# Design review: a nanobody against a winged helix DNA-binding domain-containing protein

The starting design is a 122-residue nanobody (VHH) that sits with all three CDR loops against a winged helix DNA-binding domain-containing protein.

Target sequence: MPELPELNPVIHGKLRLALLSLLSGVDEAEFTWLRSRTGSTDGNLGAQLMKLEEAGYVTVEKRFVQRKPQTLYRMTEAGRAALTEYVQALKQLLGGAIVS

Starting design: QVQLQESGGGSVQAGGSLTLSCAASGYTDDIFAYGWFRQAPGKENEGVAAIIPIIGYTTYADSVKGRFTISRDNAKDTVYLRMNSLKPEDTAIYYCASSDIRRGPTVTFEYWGQGTQVTVSS

Predicted complex (target, then binder):
């Protein structure tokens, strides 16, 4: 029997999936923008972003804009590829659940 | 832990329309996907449509594509199935179901409603 795909566990989480989805639609995002869009606490958001960074899916840049510090996040090429694979696996699994 | 209640079923003539609603209550924070399933008399349960709200993905069984639309109201934890151009073959009990994101690494539907009857007469 053909093997069903498994969902990437780094991506398969409520906040981590939401973060990658948001980052896929922008060039970069401030920490505070991600916080407002996800409704997460600072601690949980930071921890989840660190997991994505450790996996190589997100990079962080600290810079100054108009003399104010900013923490900026960006999806990497690896992160974009992994999210694409995750969505393909998810479509296959969901299609199987609907057909069965 | 999660309760699902369908409403909106009824009888219509072929070519008509109905909209089903599914209200979710209880611990809904971990709901990853909602699905609509149906069971016609003497047949096995079959999937109709599903939605994954986080990524905005929807999918449909081939038999309903172009006629049915699944959607979600974030503010009310309510999922809808708008059914247009109904056919007698759509006659079934329709069930709402939900999938918990913590049940990785696959997608399974753990919570089910009681069902609502849809009857389409020719």
């Amino acid at each position: 029997m053909p093997e069903l795909p498994e969902l990437n566990p780094v991506i398969h989480g409520k906040l981590r999936l939401a973060l990658l989805s948001l980052l896929s639609g922008v060039d970069e995002a401030e920490f505070t923008w991600l916080r407002s869009r996800t409704g997460s606490t600072d601690g949980n958001l930071g921890a989840q972003l660190m997991k994505l960074e450790e996996a190589g899916y997100v990079t962080v840049e600290k810079r100054f804009v108009q003399r104010k510090p900013q923490t900026l996040y960006r999806m990497t090429e690896a992160g974009r590829a992994a999210l694409t694979e995750y969505v393909q696996a998810l479509k296959q699994l969901l299609g199987g659940a609907i057909v069965s | 832990q999660v309760q699902l209640q369908e409403s909106g079923g009824g009888s219509v003539q072929a070519g008509g329309s109905l909209t089903l609603s599914c209200a979710a209550s209880g611990y809904t924070d971990d709901i990853f996907a909602y699905g609509w399933f149906r069971q016609a008399p003497g047949k096995e349960n079959e999937g109709v449509a599903a939605i994954i709200p986080i990524i905005g993905y929807t999918t449909y069984a081939d038999s309903v594509k172009g006629r049915f639309t699944i959607s979600r109201d974030n503010a009310k934890d309510t999922v809808y199935l708008r059914m247009n151009s109904l056919k007698p073959e759509d006659t079934a009990i329709y069930y709402c179901a939900s999938s918990d994101i913590r049940r990785g690494p696959t997608v399974t539907f753990e919570y089910w409603g009681q069902g609502t009857q849809v009857t389409v007469s020719s």

Numbering is sequential along each chain, not by an antibody scheme. In CDR2, the binder's Ala50, Ile52, Tyr57 and Thr59 gather around Leu94 on a target helix, while Ile54 and Ile55 meet Leu17 on another. Phe32 of CDR1 spans target His12, Leu17 and Leu90. CDR3 lays Ile101 and Pro105 along the target's N-terminal loop, and Val107 and Phe109 against the Leu94 helix.

Every structure and outcome here comes from computation, and nothing has been measured. Each mutant is built on and compared with the working design, the best one so far.

## 1. Y57K

With Y57K, the nanobody is predicted to bind far worse. The binder's Tyr57 rests against target Lys91 and Leu94, whereas the mutant cannot be placed reliably on the target. Losing the ring and putting a positive charge beside Lys91 is a plausible cause. The change is dropped.

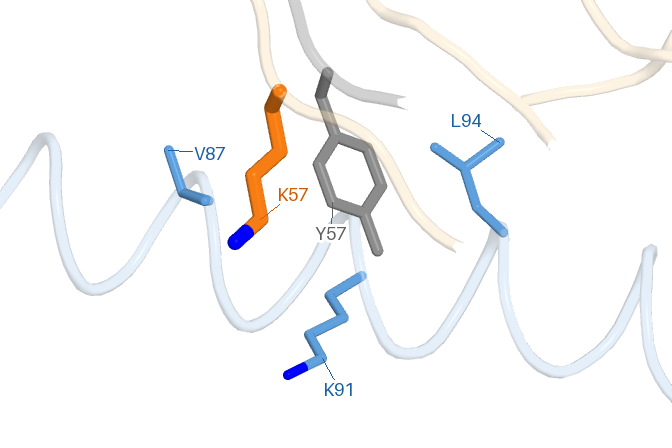
Y57K near target Val87, Lys91 and Leu94, with the old side chain in gray, the new one in orange and target residues in blue. Dashes in these pictures mark polar contacts in a single prediction; only those that persist from model to model count as bonds in the text.

## 2. I52K

I52K is expected to reduce affinity sharply and is discarded. The original isoleucine lies against target Leu90 and Leu94, and with lysine the model finds no dependable binding arrangement. These leucines offer a charge nothing to pair with, so burying one here is probably costly.

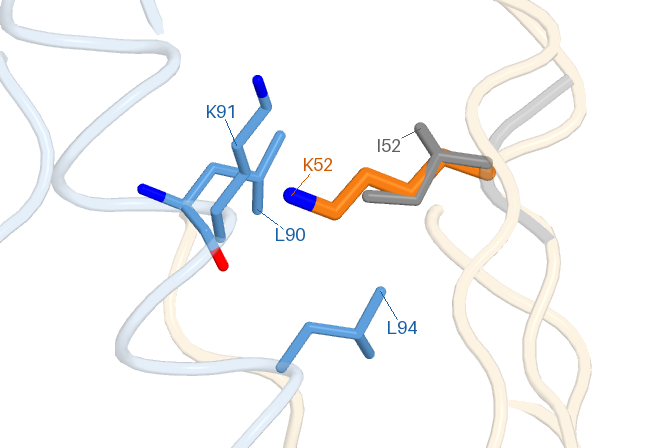
I52K, with the mutant laid onto the earlier design's pose, beside target Leu90, Lys91 and Leu94.

## 3. I101L and T106N

When I101L and T106N are combined, the modelled interface deteriorates. The binder's Ile101 fits along target His12, Gly13 and Lys14, with a backbone hydrogen bond to His12, but leucine only grazes Leu7, His12 and Leu90. Position 106 makes marginal contact either way. The nanobody shifts, gaining some helix contacts but losing others elsewhere, including Asp29's hydrogen bond to target Lys14. A looser hold on the loop may explain the result, and neither change is kept.

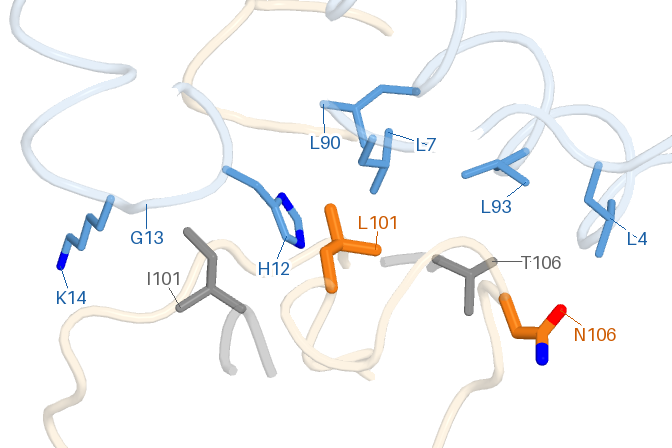
I101L and T106N with target Leu4, Leu7, His12, Gly13, Lys14, Leu90 and Leu93.

## 4. Y57F and F109L

The mutant carrying Y57F and F109L is inferior by the score and is set aside. The binder's Phe57 keeps target Lys91 but trades Leu94 for Val87. Leu109 only brushes target Ala97, where phenylalanine covers both Leu94 and Ala97. Contacts with the loop also go, at target Glu6 and His12. Poorer coverage of Leu94 may matter, though the two changes cannot be separated.

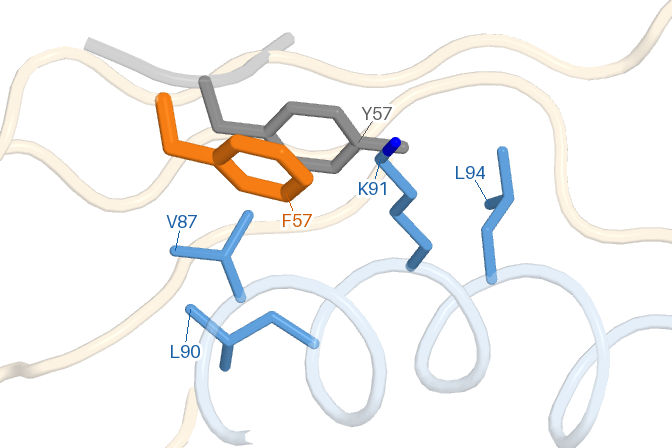
Y57F beside target Val87, Lys91 and Leu94.

## 5. R102K

R102K leaves predicted binding about the same. Neither arginine nor lysine holds a lasting contact with the target, and the charge is conserved. The working design keeps Arg102.

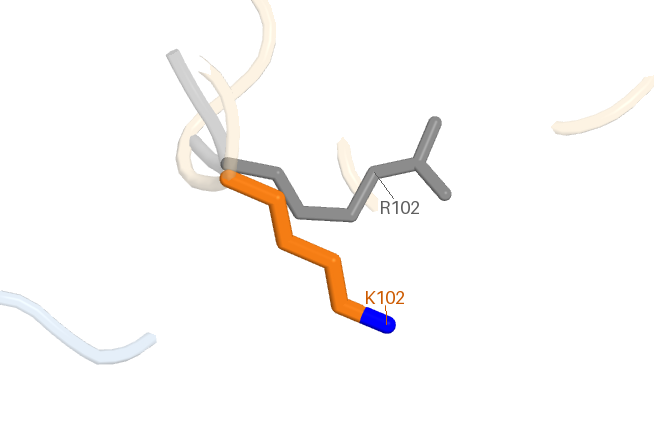
R102K, with no target residue near enough to draw.

## 6. Y57E and P105A

Together, Y57E and P105A make little difference to expected affinity and are not adopted. The binder's Glu57 gives up target Leu94 but forms a salt bridge with Lys91. Set against Y57K, this suggests that the position tolerates negative charge better than positive. Ala105 retains the backbone hydrogen bond to target Leu7 and leans on that residue instead of Glu6. The salt bridge may offset the loss of Ile101's bond to target His12 and Phe109's contact with Leu94.

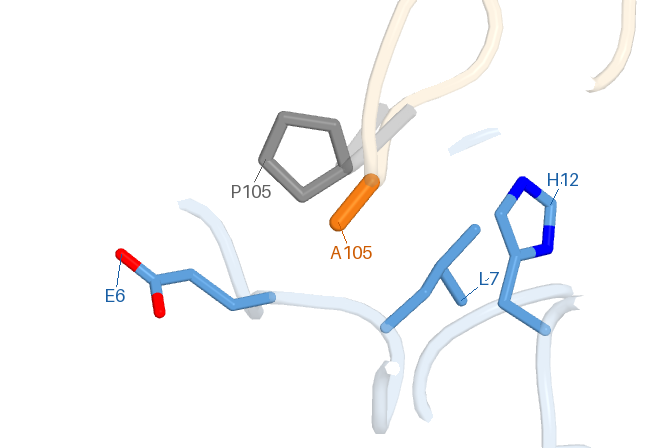
P105A beside target Glu6, Leu7 and His12.

## 7. I55L

With I55L, the modelled interaction gets stronger. Both side chains touch target Leu17, so the contacts alone do not explain the gain. Leucine branches farther from the backbone and may fit this hydrophobic surface more comfortably. Leu55 enters the working design.

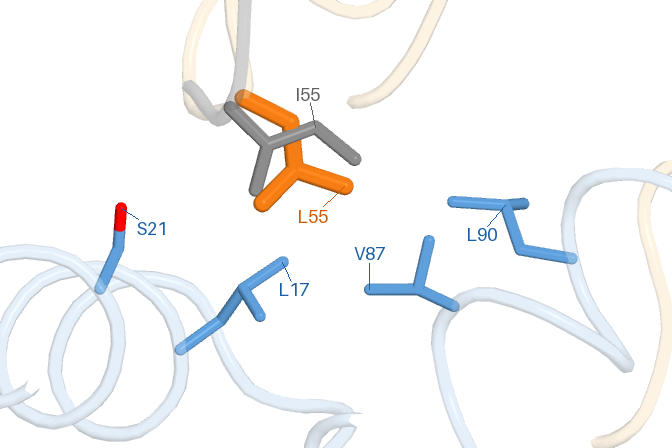
I55L among target Leu17, Ser21, Val87 and Leu90.

## 8. D29G and L55Y

D29G with L55Y is far inferior by the score, and both are dropped. In the working design, Asp29 makes a backbone hydrogen bond to target Lys14 and Leu55 meets Leu17; the mutant has no trustworthy placement. Tyrosine may be too bulky, or glycine may loosen CDR1, and this pair cannot tell which.

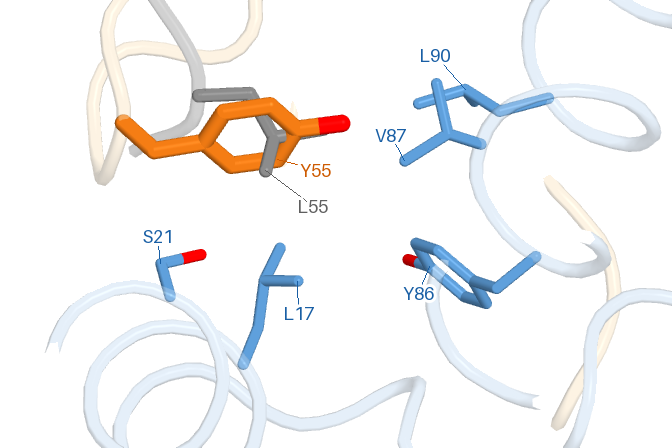
L55Y with target Leu17, Ser21, Tyr86, Val87 and Leu90.

## 9. D29S and F109Y

Pairing D29S with F109Y is expected to reduce affinity, so the working design stands. The binder's Ser29 preserves the backbone bond to target Lys14, while the ring at 109 moves from target Leu94 to Ala97. New contacts from binder Phe32 and Val107 do not make up the difference. The added hydroxyl may suit this nonpolar patch poorly, but the serine could also contribute.

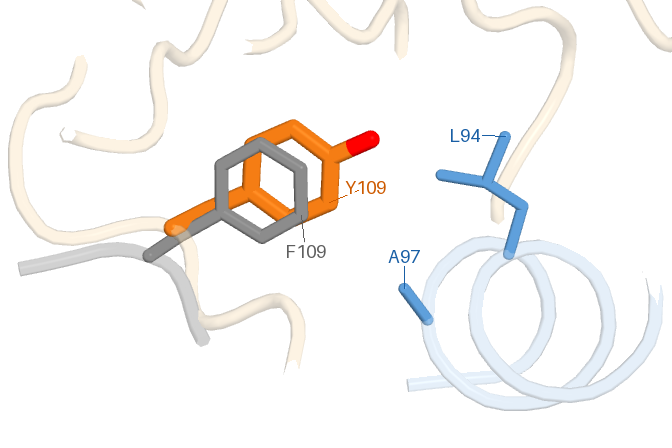
F109Y next to target Leu94 and Ala97.

## 10. P105G

P105G is level with the working design by the score and is not retained. Glycine loses proline's contact with target Glu6 but keeps the hydrogen bond to Leu7. That bond joins two backbones, which may be why the proline ring is dispensable.

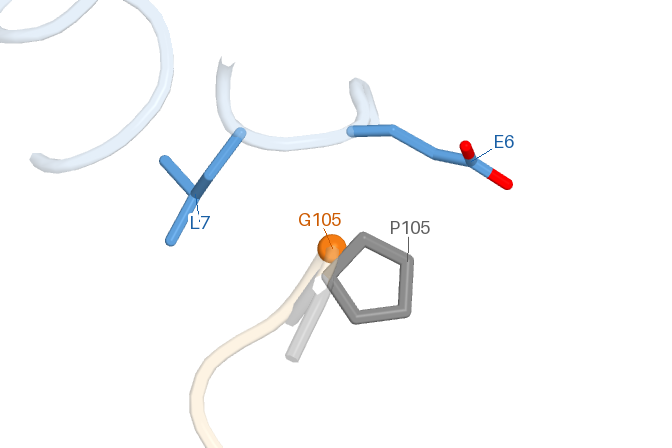
P105G alongside target Glu6 and Leu7.

## 11. I52V and R103G

The mutant with I52V and R103G is predicted to bind better, and both changes carry forward. The smaller Val52 stays on target Leu90 and releases Leu94, while binder Phe32 picks up target Leu17. Position 103 has no stable contact before or after. Valine may ease crowding, or glycine may let CDR3 relax, but neither can be credited alone.

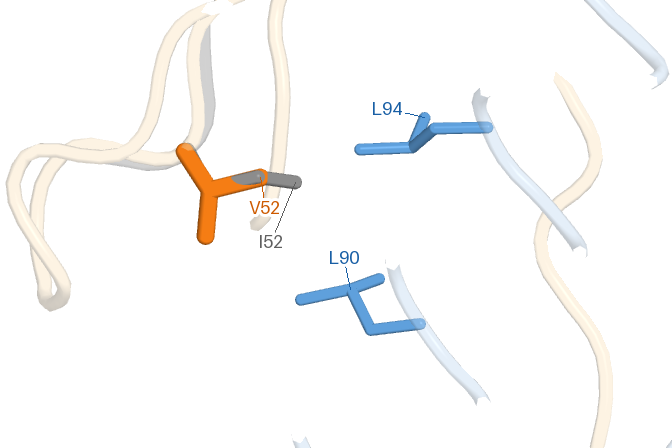
I52V facing target Leu90 and Leu94.

## 12. L55V and F109A

Under L55V and F109A, the modelled interaction gets much weaker. The binder's Val55 still reaches target Leu17, but Ala109 loses Leu94, and nearby Thr106 and Val107 come away from target Leu93. Removing the ring may leave this part of CDR3 unsupported, although the shorter side chain at 55 could share the blame. Both changes are rejected.

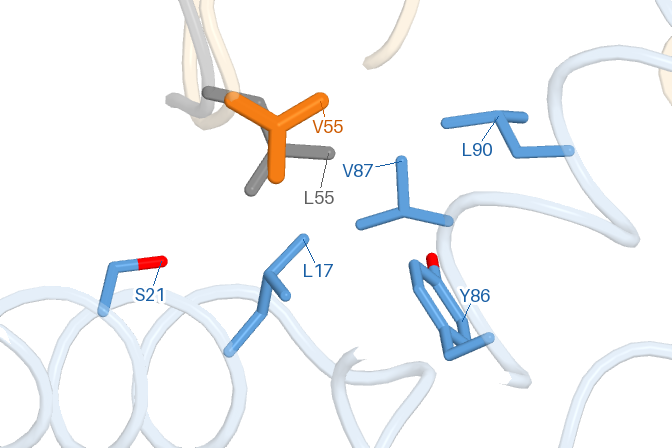
L55V near target Leu17, Ser21, Tyr86, Val87 and Leu90.

## 13. R102S

After R102S, expected affinity is essentially unchanged. Serine, like arginine, makes no persistent target contact, and a new backbone bond from binder Gly104 to target His12 brings no evident benefit. Arg102 stays, though its charge appears unimportant.

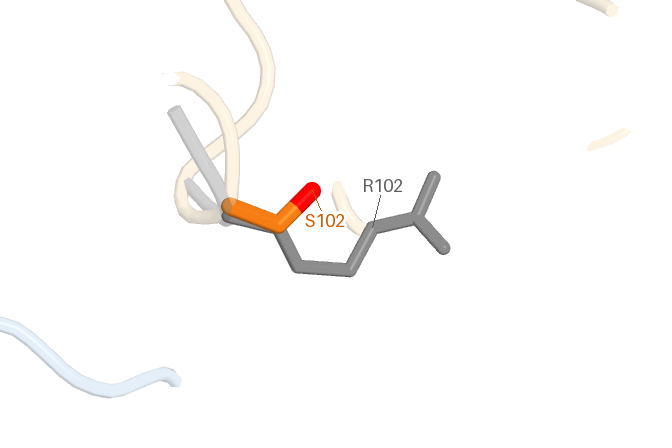
R102S, with no target residue close enough to show.

## 14. V52I and L55I

V52I and L55I restore the starting isoleucines, and the modelled interface deteriorates greatly. The binder's Ile55 still meets target Leu17, and Ile52 regains Leu94, as do Ala50 and Thr59, while Thr106 loses target Leu93. These contacts do not account for so large a drop. Side-chain shape at 52 and 55 probably matters, and the working design keeps Val52 and Leu55.

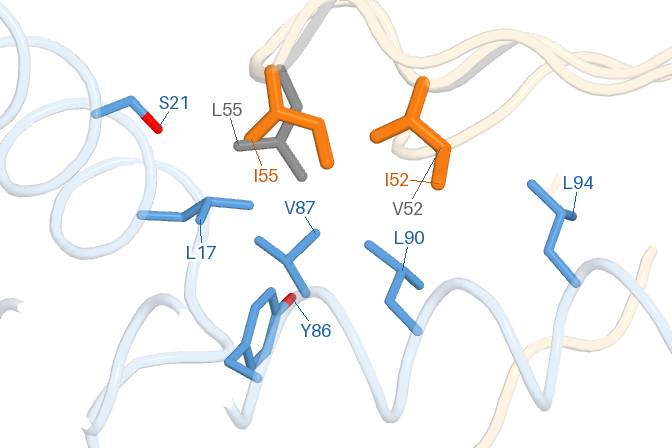
V52I and L55I with target Leu17, Ser21, Tyr86, Val87, Leu90 and Leu94.

## 15. T59E and P105L

T59E plus P105L is expected to enhance affinity, and both join the working design. The binder's Leu105 keeps the backbone bond to target Leu7 and spreads across Glu6, Leu7, Pro9 and His12. Position 59 moves from target Ile98 to Leu94, and framework Gly47 forms a backbone hydrogen bond with Ile98. Binder Ala50 gains target Leu94 as Phe109 leaves it, and Leu55 reaches target Tyr86. Fuller coverage of the loop is a reasonable explanation, but Glu59 may contribute too.

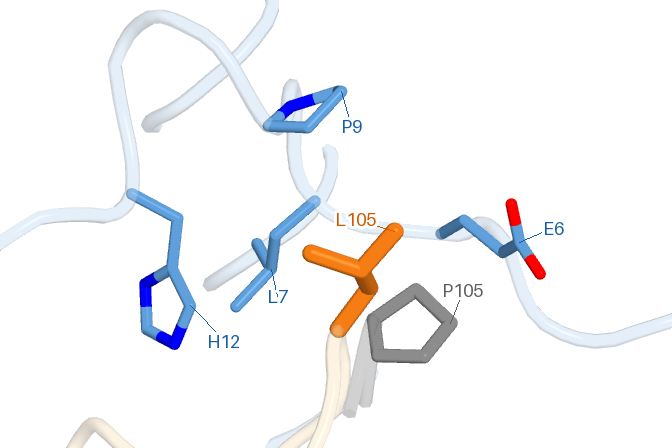
P105L against target Glu6, Leu7, Pro9 and His12.

## 16. F32W and A50Y

With F32W and A50Y, the modelled interaction holds about steady. The binder's Trp32 adds target Leu7 to the existing His12, Leu17 and Leu90 contacts. Tyr50 keeps target Leu94 but loses Ile98, and Gly47's bond to Ile98 disappears. Gains and losses may cancel, and neither change is taken up.

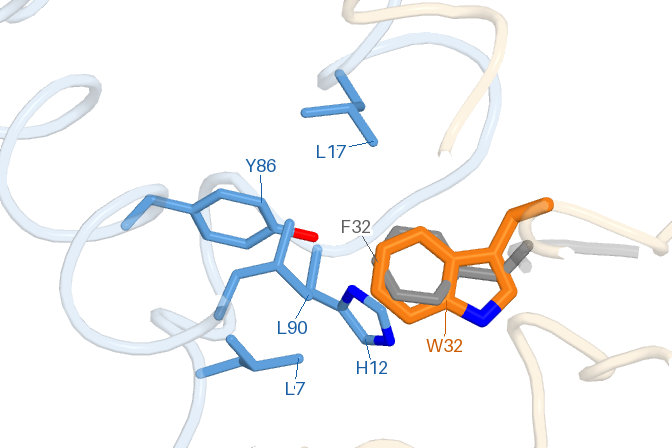
F32W amid target Leu7, His12, Leu17, Tyr86 and Leu90.

## The final design

The best design is mutant 15, which carries I52V, I55L, T59E, R103G and P105L. It is predicted to bind far better than the start, with a confidently modelled interface.

Final sequence: QVQLQESGGGSVQAGGSLTLSCAASGYTDDIFAYGWFRQAPGKENEGVAAIVPILGYTEYADSVKGRFTISRDNAKDTVYLRMNSLKPEDTAIYYCASSDIRGGLTVTFEYWGQGTQVTVSS

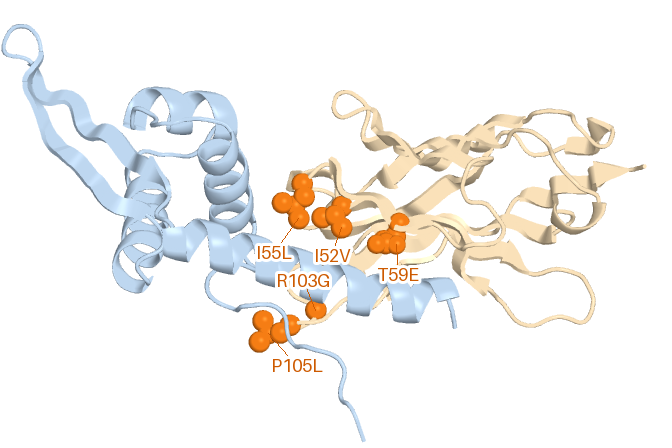
The whole final complex, with the target in pale blue, the binder in pale orange and side chains that differ from the start as orange spheres.

## What this target wants from a binder

The predictions favor well-fitted hydrophobic side chains over the target's Leu17, Leu90 and Leu94. On the binder, that means an aromatic at 32, compact Ala50 and Val52, and aliphatic Ile54, Leu55 and Val107. Tyrosine suits position 57 beside target Lys91, where glutamate also appears tolerable.

Along the target's N-terminal loop, they favor backbone hydrogen bonds to Leu7 and His12, supported by binder Ile101 and Leu105, the latter tested only together with Glu59. Binder position 102 is permissive, and 103 needs no arginine.

The predictions argue against lysine at 52 or 57 and against restoring isoleucine at both 52 and 55. Paired changes also suggest caution with leucine at 101, tyrosine or valine at 55, and replacing Asp29. Phe109 is worth keeping as well: it has no steady contact in the final model, yet every mutant that replaces it, always alongside another change, is predicted to bind worse.